The target was a keratin-associated protein 9-1-like from Obtectomera, possibly a single domain of it: MEVSTVGDLSTVECYGPFCTAACDGVTNVCMSKCVGRSCEALCRSTSCVTFGMGTVSTSSCLGHACFANCTGEGCISLCEGTGCAAECHAIKCQAHCAGADCDSRCFGGLCKHTTSGKND

The starting design was an 89-residue minibinder: NLKSVTKKAKTKFGTASIASDKNRKNSYSGLLKLKKSKDERTYFFLSLDKNGKISIFDLNGMSAIPVDKNSKEGKKAIAVFKKAVKELQ

In silico complex, binder last:
């Protein structure tokens, strides 16, 4: 009998310029967080979450119902998956989502957001 | 490879996107978008394990912050999540 994995949230964090935090859990739900200039936070899991905090940071999630958020001038949040959401909060930030019923929002001067996928 | 089944549910408190792994019986997780006020909304992440344990995280502070399931917001989030899970079953 195979034991199924329970979805406790695992965390991966990094601090410093250009640091990378990544989680890629087939059986786990995870959070990836980076803090620093040009840092990168990545996750690939159903319902995973990413947070990027820093100028030109990047927060990317790939998975259904995943969530990506970032802060810092020029930061970018990307999500791909059904029901995913991407947000960003800073001047010139970008938030982009791809997938059915995905959602993107940006908050900050000169910010941009896009939504790719059908919402029927 | 991620294998999941997803479902979107609407409630009077907001919407939920629920996912489950086809290989994990009775385990669910989801991204909940709850109304905070007219034009404000908040995101919660919820999971339900095979033993019925519910974990709730508030995602609005650039971190995943545990939420008391007995709080006003926790109860609201659980209600939305359980409805979505029931519809997926």
């Amino acid at each position: 009998m195979e034991v199924s994995t329970v979805g406790d949230l695992s965390t991966v964090e990094c601090y410093g310029p250009f640091c990378t935090a990544a989680c890629d859990g087939v059986t786990n739900v995870c959070m990836s967080k980076c803090v620093g200039r040009s840092c990168e936070a990545l996750c690939r899991s159903t319902s995973c979450v990413t947070f990027g905090m820093g100028t030109v940071s990047t927060s990317s999630c790939l998975g259904h119902a995943c969530f990506a958020n970032c802060t810092g001038e020029g930061c970018i949040s990307l999500c791909e998956g059904t029901g995913c959401a991407a947000e960003c909060h800073a001047i010139k930030c970008q938030a982009h989502c791809a997938g059915a019923d995905c959602d993107s929002r940006c908050f900050g001067g000169l910010c941009k957001h896009t939504t790719s996928g059908k919402n029927d | 490879n991620l294998k999941s089944v997803t479902k979107k549910a609407k409630t009077k408190f907001g919407t939920a996107s629920i996912a489950s792994d086809k290989n994990r019986k009775n385990s669910y997780s989801g991204l909940l978008k709850l109304k905070k006020s007219k034009d404000e909304r908040t995101y919660f992440f919820l999971s339900l394990d095979k033993n019925g344990k519910i974990s709730i995280f508030d995602l609005n502070g650039m971190s995943a912050i545990p939420v008391d399931k007995n709080s006003k917001e926790g109860k609201k989030a659980i209600a939305v999540f359980k409805k979505a899970v029931k519809e997926l079953q």

The site lay across a series of target strands and their adjoining loops. A largely nonpolar stretch included L9, V29, V49, F51, M53, A65 and F67. Beside it, T46 and S47 offered hydrogen-bonding groups, while E87, D101, D103 and R105 formed a charged region. The binder met this surface with its own strands and loops.

All structures and effects on binding described here were computed by building and scoring models of the interface, and none was measured. Each trial was made from, and compared with, the best design so far, called the incumbent.

Trial 1 combined A19Q and Y43V, and predicted binding was essentially unchanged. In binder strand 2, A19 had rested against target T46, whereas glutamine hydrogen-bonded to the T46 backbone and to S47. In strand 4, Y43 had covered target F67, A85 and E87 and hydrogen-bonded to E87. The shorter valine reached only F67, and binder R41 formed a salt bridge with E87. Gains may have offset losses, and the starting design remained the incumbent.

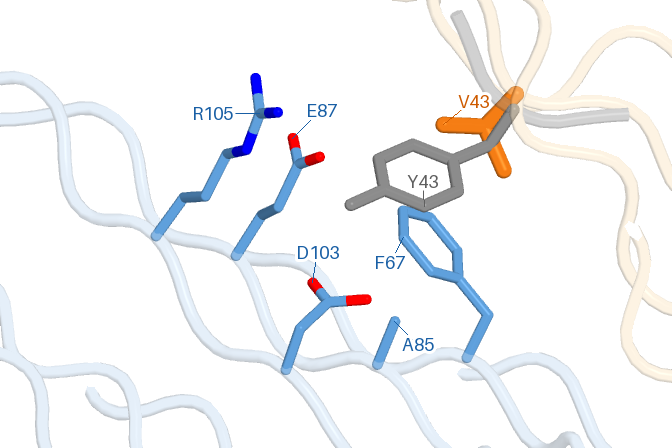
Y43V near target F67, A85 and E87, with the old side chain gray, the new one orange and target residues blue. The close-ups each come from a single predicted structure, whose polar contacts are dashed; only those that persist from model to model count as bonds in the text.

Trial 2, R24K with S63A, scored level with the incumbent and was set aside. Binder R24, in a loop, had hydrogen-bonded to the backbone of target T27, but lysine found no lasting partner. Binder S63, also in a loop, had only grazed target M31, K33 and F51, and alanine just brushed F51. Elsewhere, binder L31 gained contact with target A85.

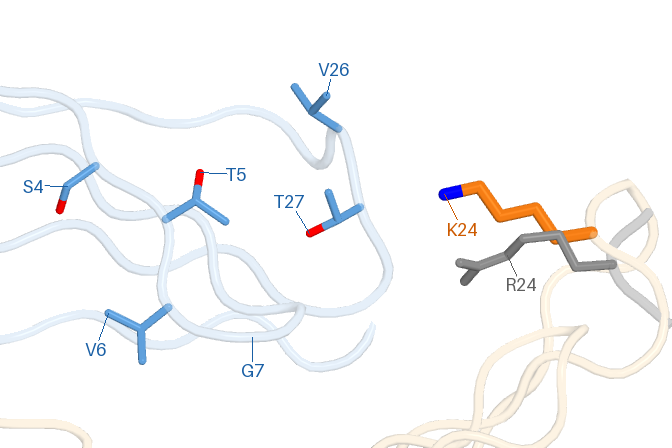
R24K with target V26, T27 and the segment from S4 to G7.

Trial 3 made R24S alone, with no appreciable effect on predicted binding. Serine, like lysine, lost the hydrogen bond to target T27, and it also removed the positive charge. Neither feature seemed to contribute much, perhaps because water competes well for polar groups on loops. The incumbent kept R24.

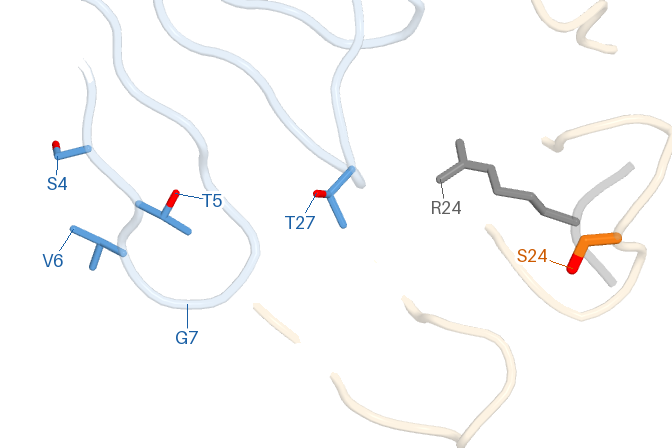
R24S with target T27 and the segment from S4 to G7.

Trial 4 introduced L59K and A64F, which were predicted to destabilize the complex severely. Both positions lay in a binder loop, where L59 had nestled against target V49, F51 and F67, and A64 had lightly touched L9, M31 and F51. The variant could not be placed reliably on the target, so its contacts were unknown. Burying a lysine charge against nonpolar groups is usually costly, and phenylalanine may have been too bulky, but either replacement could have been responsible. Both were discarded.

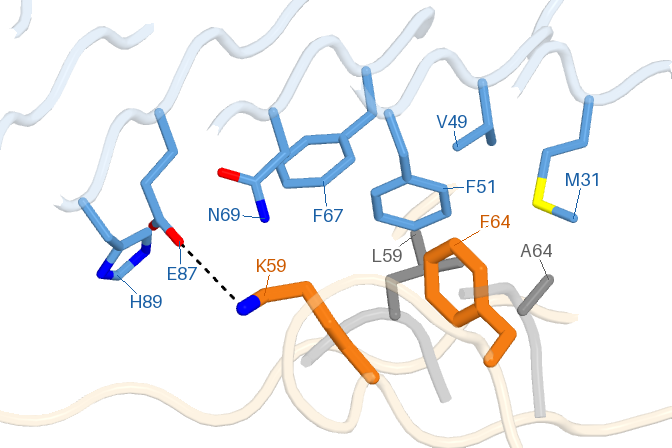
L59K and A64F with target M31, V49, F51 and F67.

In trial 5, S17T was predicted to improve binding. Serine in binder strand 2 had touched target G83, and threonine kept that contact while also reaching A65. Threonine adds a methyl group and is well suited to strands, so it may have filled a small gap while steadying the backbone. Binder K8 also gained a salt bridge with target D101. This design became the incumbent.

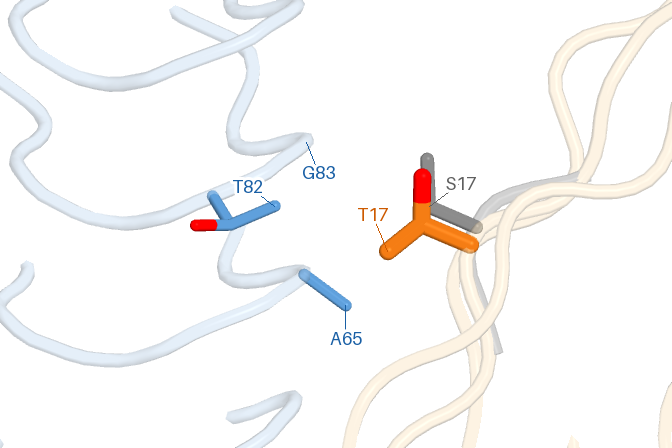
S17T beside target A65, T82 and G83.

Trial 6 tested F13Y, which was neither superior nor inferior by the score. Neither ring made a persistent target contact from this binder loop, so the added hydroxyl had no evident role at the interface. Binder F57 lost its contact with target V6 without apparent cost. The replacement was not retained.

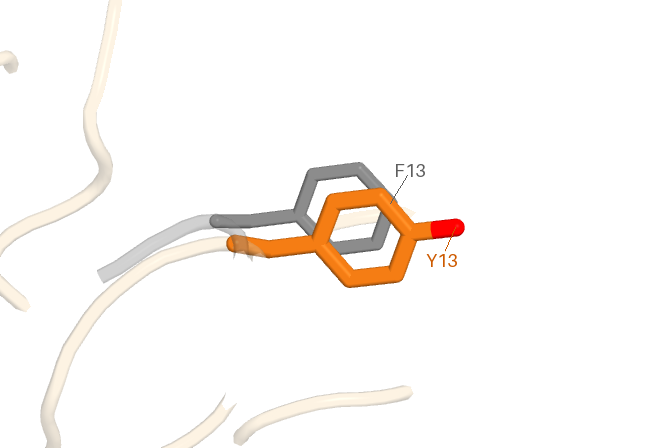
F13Y, with no target residue near enough to be drawn.

Trial 7, F45H, left predicted binding about where it was. In the incumbent, F45 in binder strand 4 lay against target V29 and S47. Histidine preserved those contacts, reached L9 and hydrogen-bonded to the S47 backbone. The new bond may only have repaid the cost of taking a more polar ring out of water. The incumbent stood.

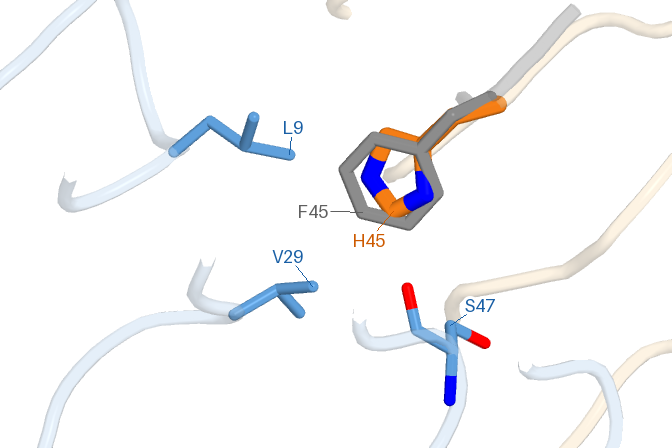
F45H beside target L9, V29 and S47.

Trial 8 paired F57I with M62G and was predicted to impair binding. In binder strand 5, F57 had touched target V6 and L9, while isoleucine retained only L9. Binder M62 had stretched from its loop across target F51, M53, N69, C70 and T71. Glycine gave up all that packing but preserved the backbone hydrogen bond to target K33. Binder L2 also lost contact with target G63. Reduced nonpolar burial was a plausible cause, although the loss could not be assigned to either replacement. Neither was kept.

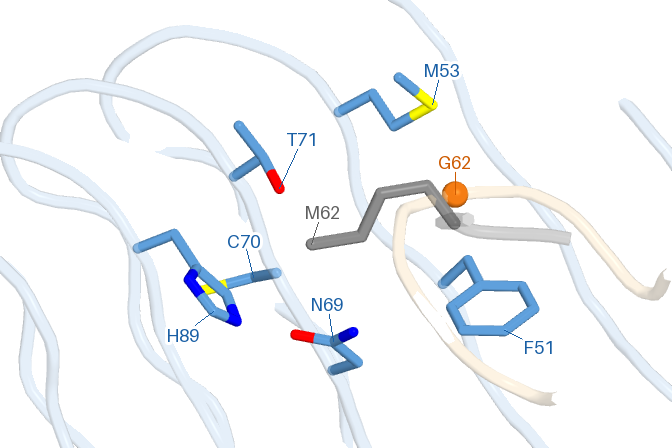
M62G with target F51, M53, N69, C70 and T71.

Trial 9 made R41Q and F45Q, both in binder strand 4, and the score hardly moved. R41 had formed a salt bridge with target D103 while sitting near the like-charged R105. Glutamine only skimmed both, probably shedding an attraction and a repulsion together. Binder Q45 kept the contacts with target V29 and S47, added V49, and hydrogen-bonded to the backbones of S47 and A65, while binder F57 lost target V6. The added hydrogen bonds came with no net advantage, and the incumbent stayed.

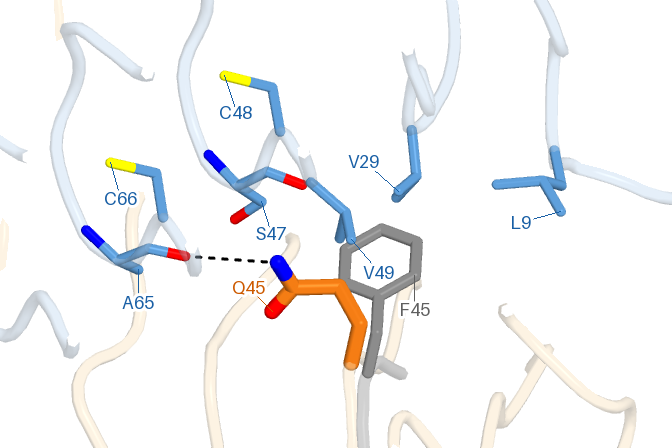
F45Q among target V29, S47, V49 and A65.

Trial 10, K8E with F45L, was superior by the score. In binder strand 1, glutamate still touched target D101 but exchanged lysine's salt bridge for a pairing of like charges, which would ordinarily be unfavorable. Binder L45 contacted target V29 and S47, as phenylalanine had. Elsewhere, binder T17 reached target T82, and binder R24 and K33 hydrogen-bonded to the backbones of target T46 and D101, respectively. The binder may have settled into a better fit overall, but neither replacement could be credited alone. Both entered the incumbent, joining S17T.

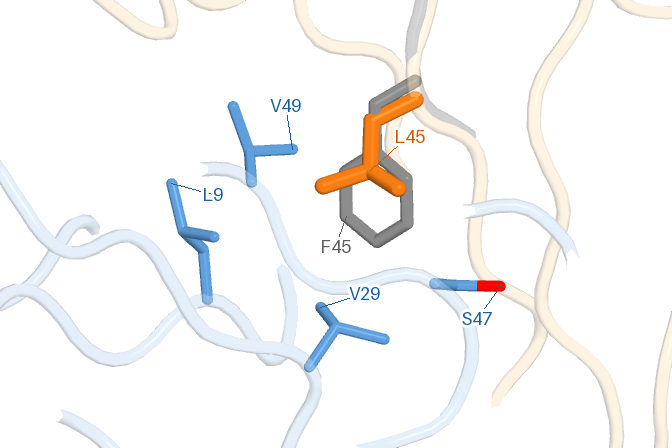
F45L beside target L9, V29, S47 and V49.

Trial 11 brought in A19K and N26Y, a pair predicted to destabilize the complex. Lysine in binder strand 2 kept alanine's contact with target T46 and extended to H64. Binder N26, in a loop, had lacked a regular partner, whereas tyrosine lay against target D8, N28 and V29 and hydrogen-bonded to the D8 backbone. Meanwhile, binder L2 lost target H64, and binder R24 lost its packing against target T27. The larger side chains may have made their contacts at their neighbors' expense. Both were dropped.

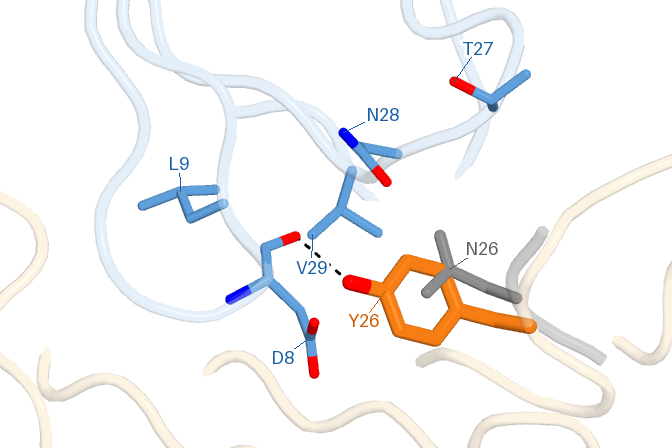
N26Y with target D8, N28 and V29.

In trial 12, L31F was inferior by the score. Leucine in binder strand 3 had fitted against target A65 and F67. Phenylalanine kept F67 but traded A65 for A85, which binder Y43 ceased to touch. Binder T17 also lost target T82, and binder K33 lost its hydrogen bond to target D101. This pattern suggested that the broad, rigid ring crowded a space that suited leucine, and L31 was retained.

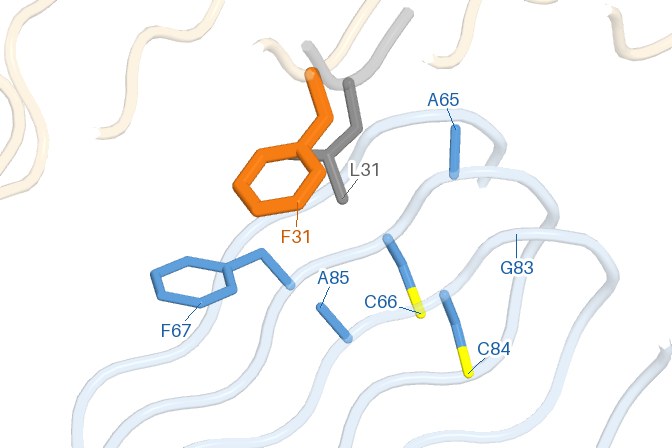
L31F among target A65, F67, G83 and A85.

Trial 13 combined F13Y with L32V and was predicted to stabilize the complex. Neither the binder's loop position 13 nor its strand 3 position 32 had a sustained target contact, before or after. Binder L2 lost target H64 and binder K33 lost its bond to the target D101 backbone, so the contacts did not explain the gain. F13Y alone had been neutral in an earlier incumbent, which pointed tentatively to L32V or the combination, perhaps through valine's preference for strands. Both replacements were carried forward.

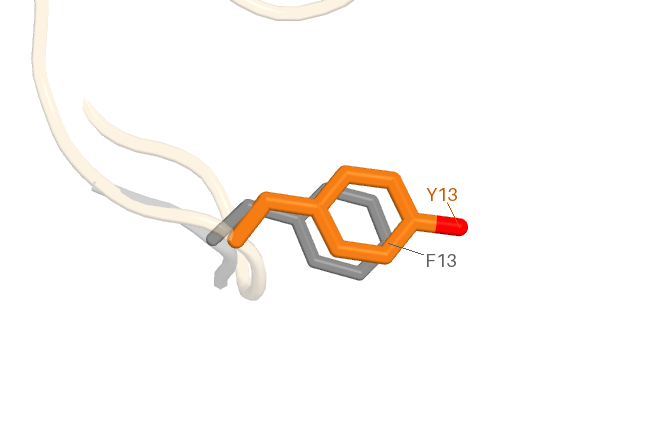
F13Y, with the target too distant to appear.

Trial 14, N1D with F44Y, made no real difference to predicted binding. The binder's first residue and position 44 in strand 4 did not engage the target in either form. Side chains alternate sides along a strand, so position 44 probably pointed away from the face presenting binder Y43 and L45. The incumbent was unchanged.

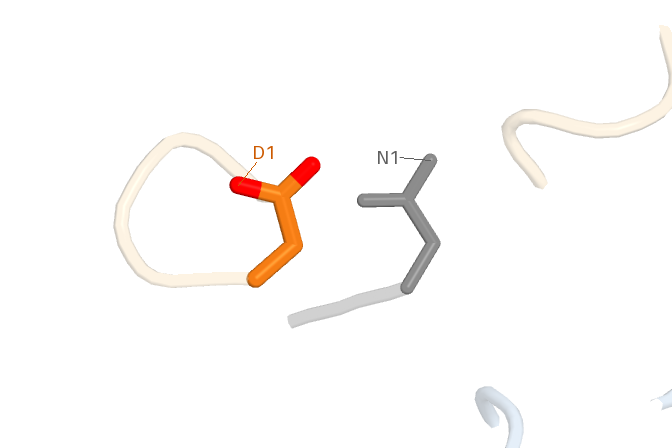
N1D, with the old binder overlaid on the new pose and no target residue close enough to show.

Trial 15 introduced N23D and K82E and roughly tied with the incumbent. Binder loop position 23 only grazed target V26 as either residue, and position 82 in the binder's helix had no consistent target partner. Binder R24 and N26 gained contacts with target V26 and D8, respectively, and binder K25 formed a backbone-to-backbone hydrogen bond with target T27. The extra loop contacts and more negative charge together brought no predicted benefit, and the pair was not adopted.

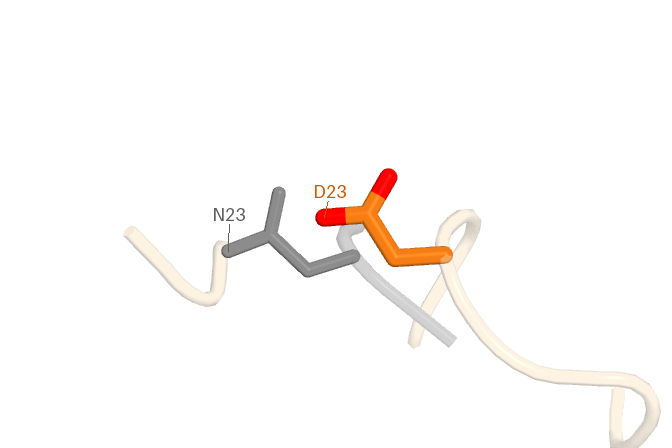
N23D, with no target residue within drawing range.

Trial 16 made E8K and M62G, and predicted binding was again comparable, leaving the incumbent in place. Lysine in binder strand 1 restored the salt bridge with target D101. Glycine once more lost methionine's packing against target F51, M53 and N69 through T71 while keeping the backbone bond to target K33. Binder R41 gained a backbone hydrogen bond to target R105, and binder Y43 lost its hydrogen bond to target E87. The restored attraction may have offset the lost packing, or M62 may have mattered less than its contacts implied, with F57I contributing to the setback in trial 8.

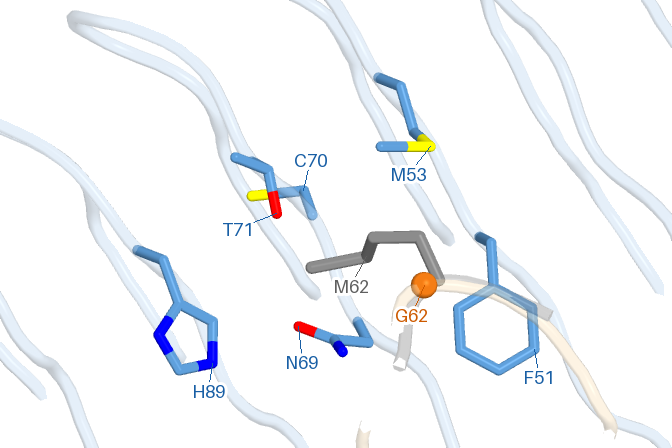
M62G beside target F51, M53, N69, T71 and H89.

The best design overall came from trial 13 and was far superior to the start by the score. It carried K8E, F13Y, S17T, L32V and F45L: NLKSVTKEAKTKYGTATIASDKNRKNSYSGLVKLKKSKDERTYFLLSLDKNGKISIFDLNGMSAIPVDKNSKEGKKAIAVFKKAVKELQ

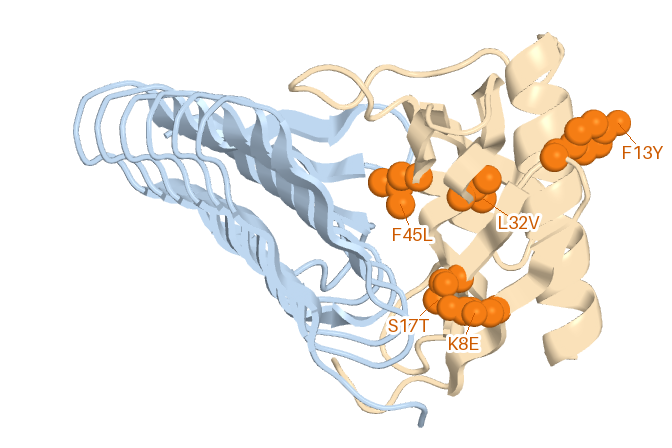
The final complex, with the target pale blue, the binder pale orange and the side chains that differ from the start as orange spheres.

Taken together, the predictions favored a binder with closely fitted nonpolar side chains over the target's strands. Binder L31 covered target A65 and F67, binder L59 covered V49, F51 and F67, and binder Y43 spanned F67 to E87. Binder F57 and M62 extended this packing to target L9 and M53, though neither was tested alone. The clearest individual preferences in the binder were threonine over serine at 17, facing target A65, T82 and G83, and leucine over phenylalanine at 31. Position 45, facing target V29 and S47, tolerated aromatic and polar side chains and held leucine in the best design, while binder S29 and G30 hydrogen-bonded to S47.

The predictions showed no clear need for a positive charge at binder positions 8, 24 or 41, and added hydrogen bonds were not reliably rewarded. They did favor Y13 with V32, away from the contact surface. They weighed against a bulky ring at 31, enlarging 19 and 26 together, trimming 57 and 62 together and, most strongly, combining lysine at 59 with phenylalanine at 64 over the target's nonpolar patch.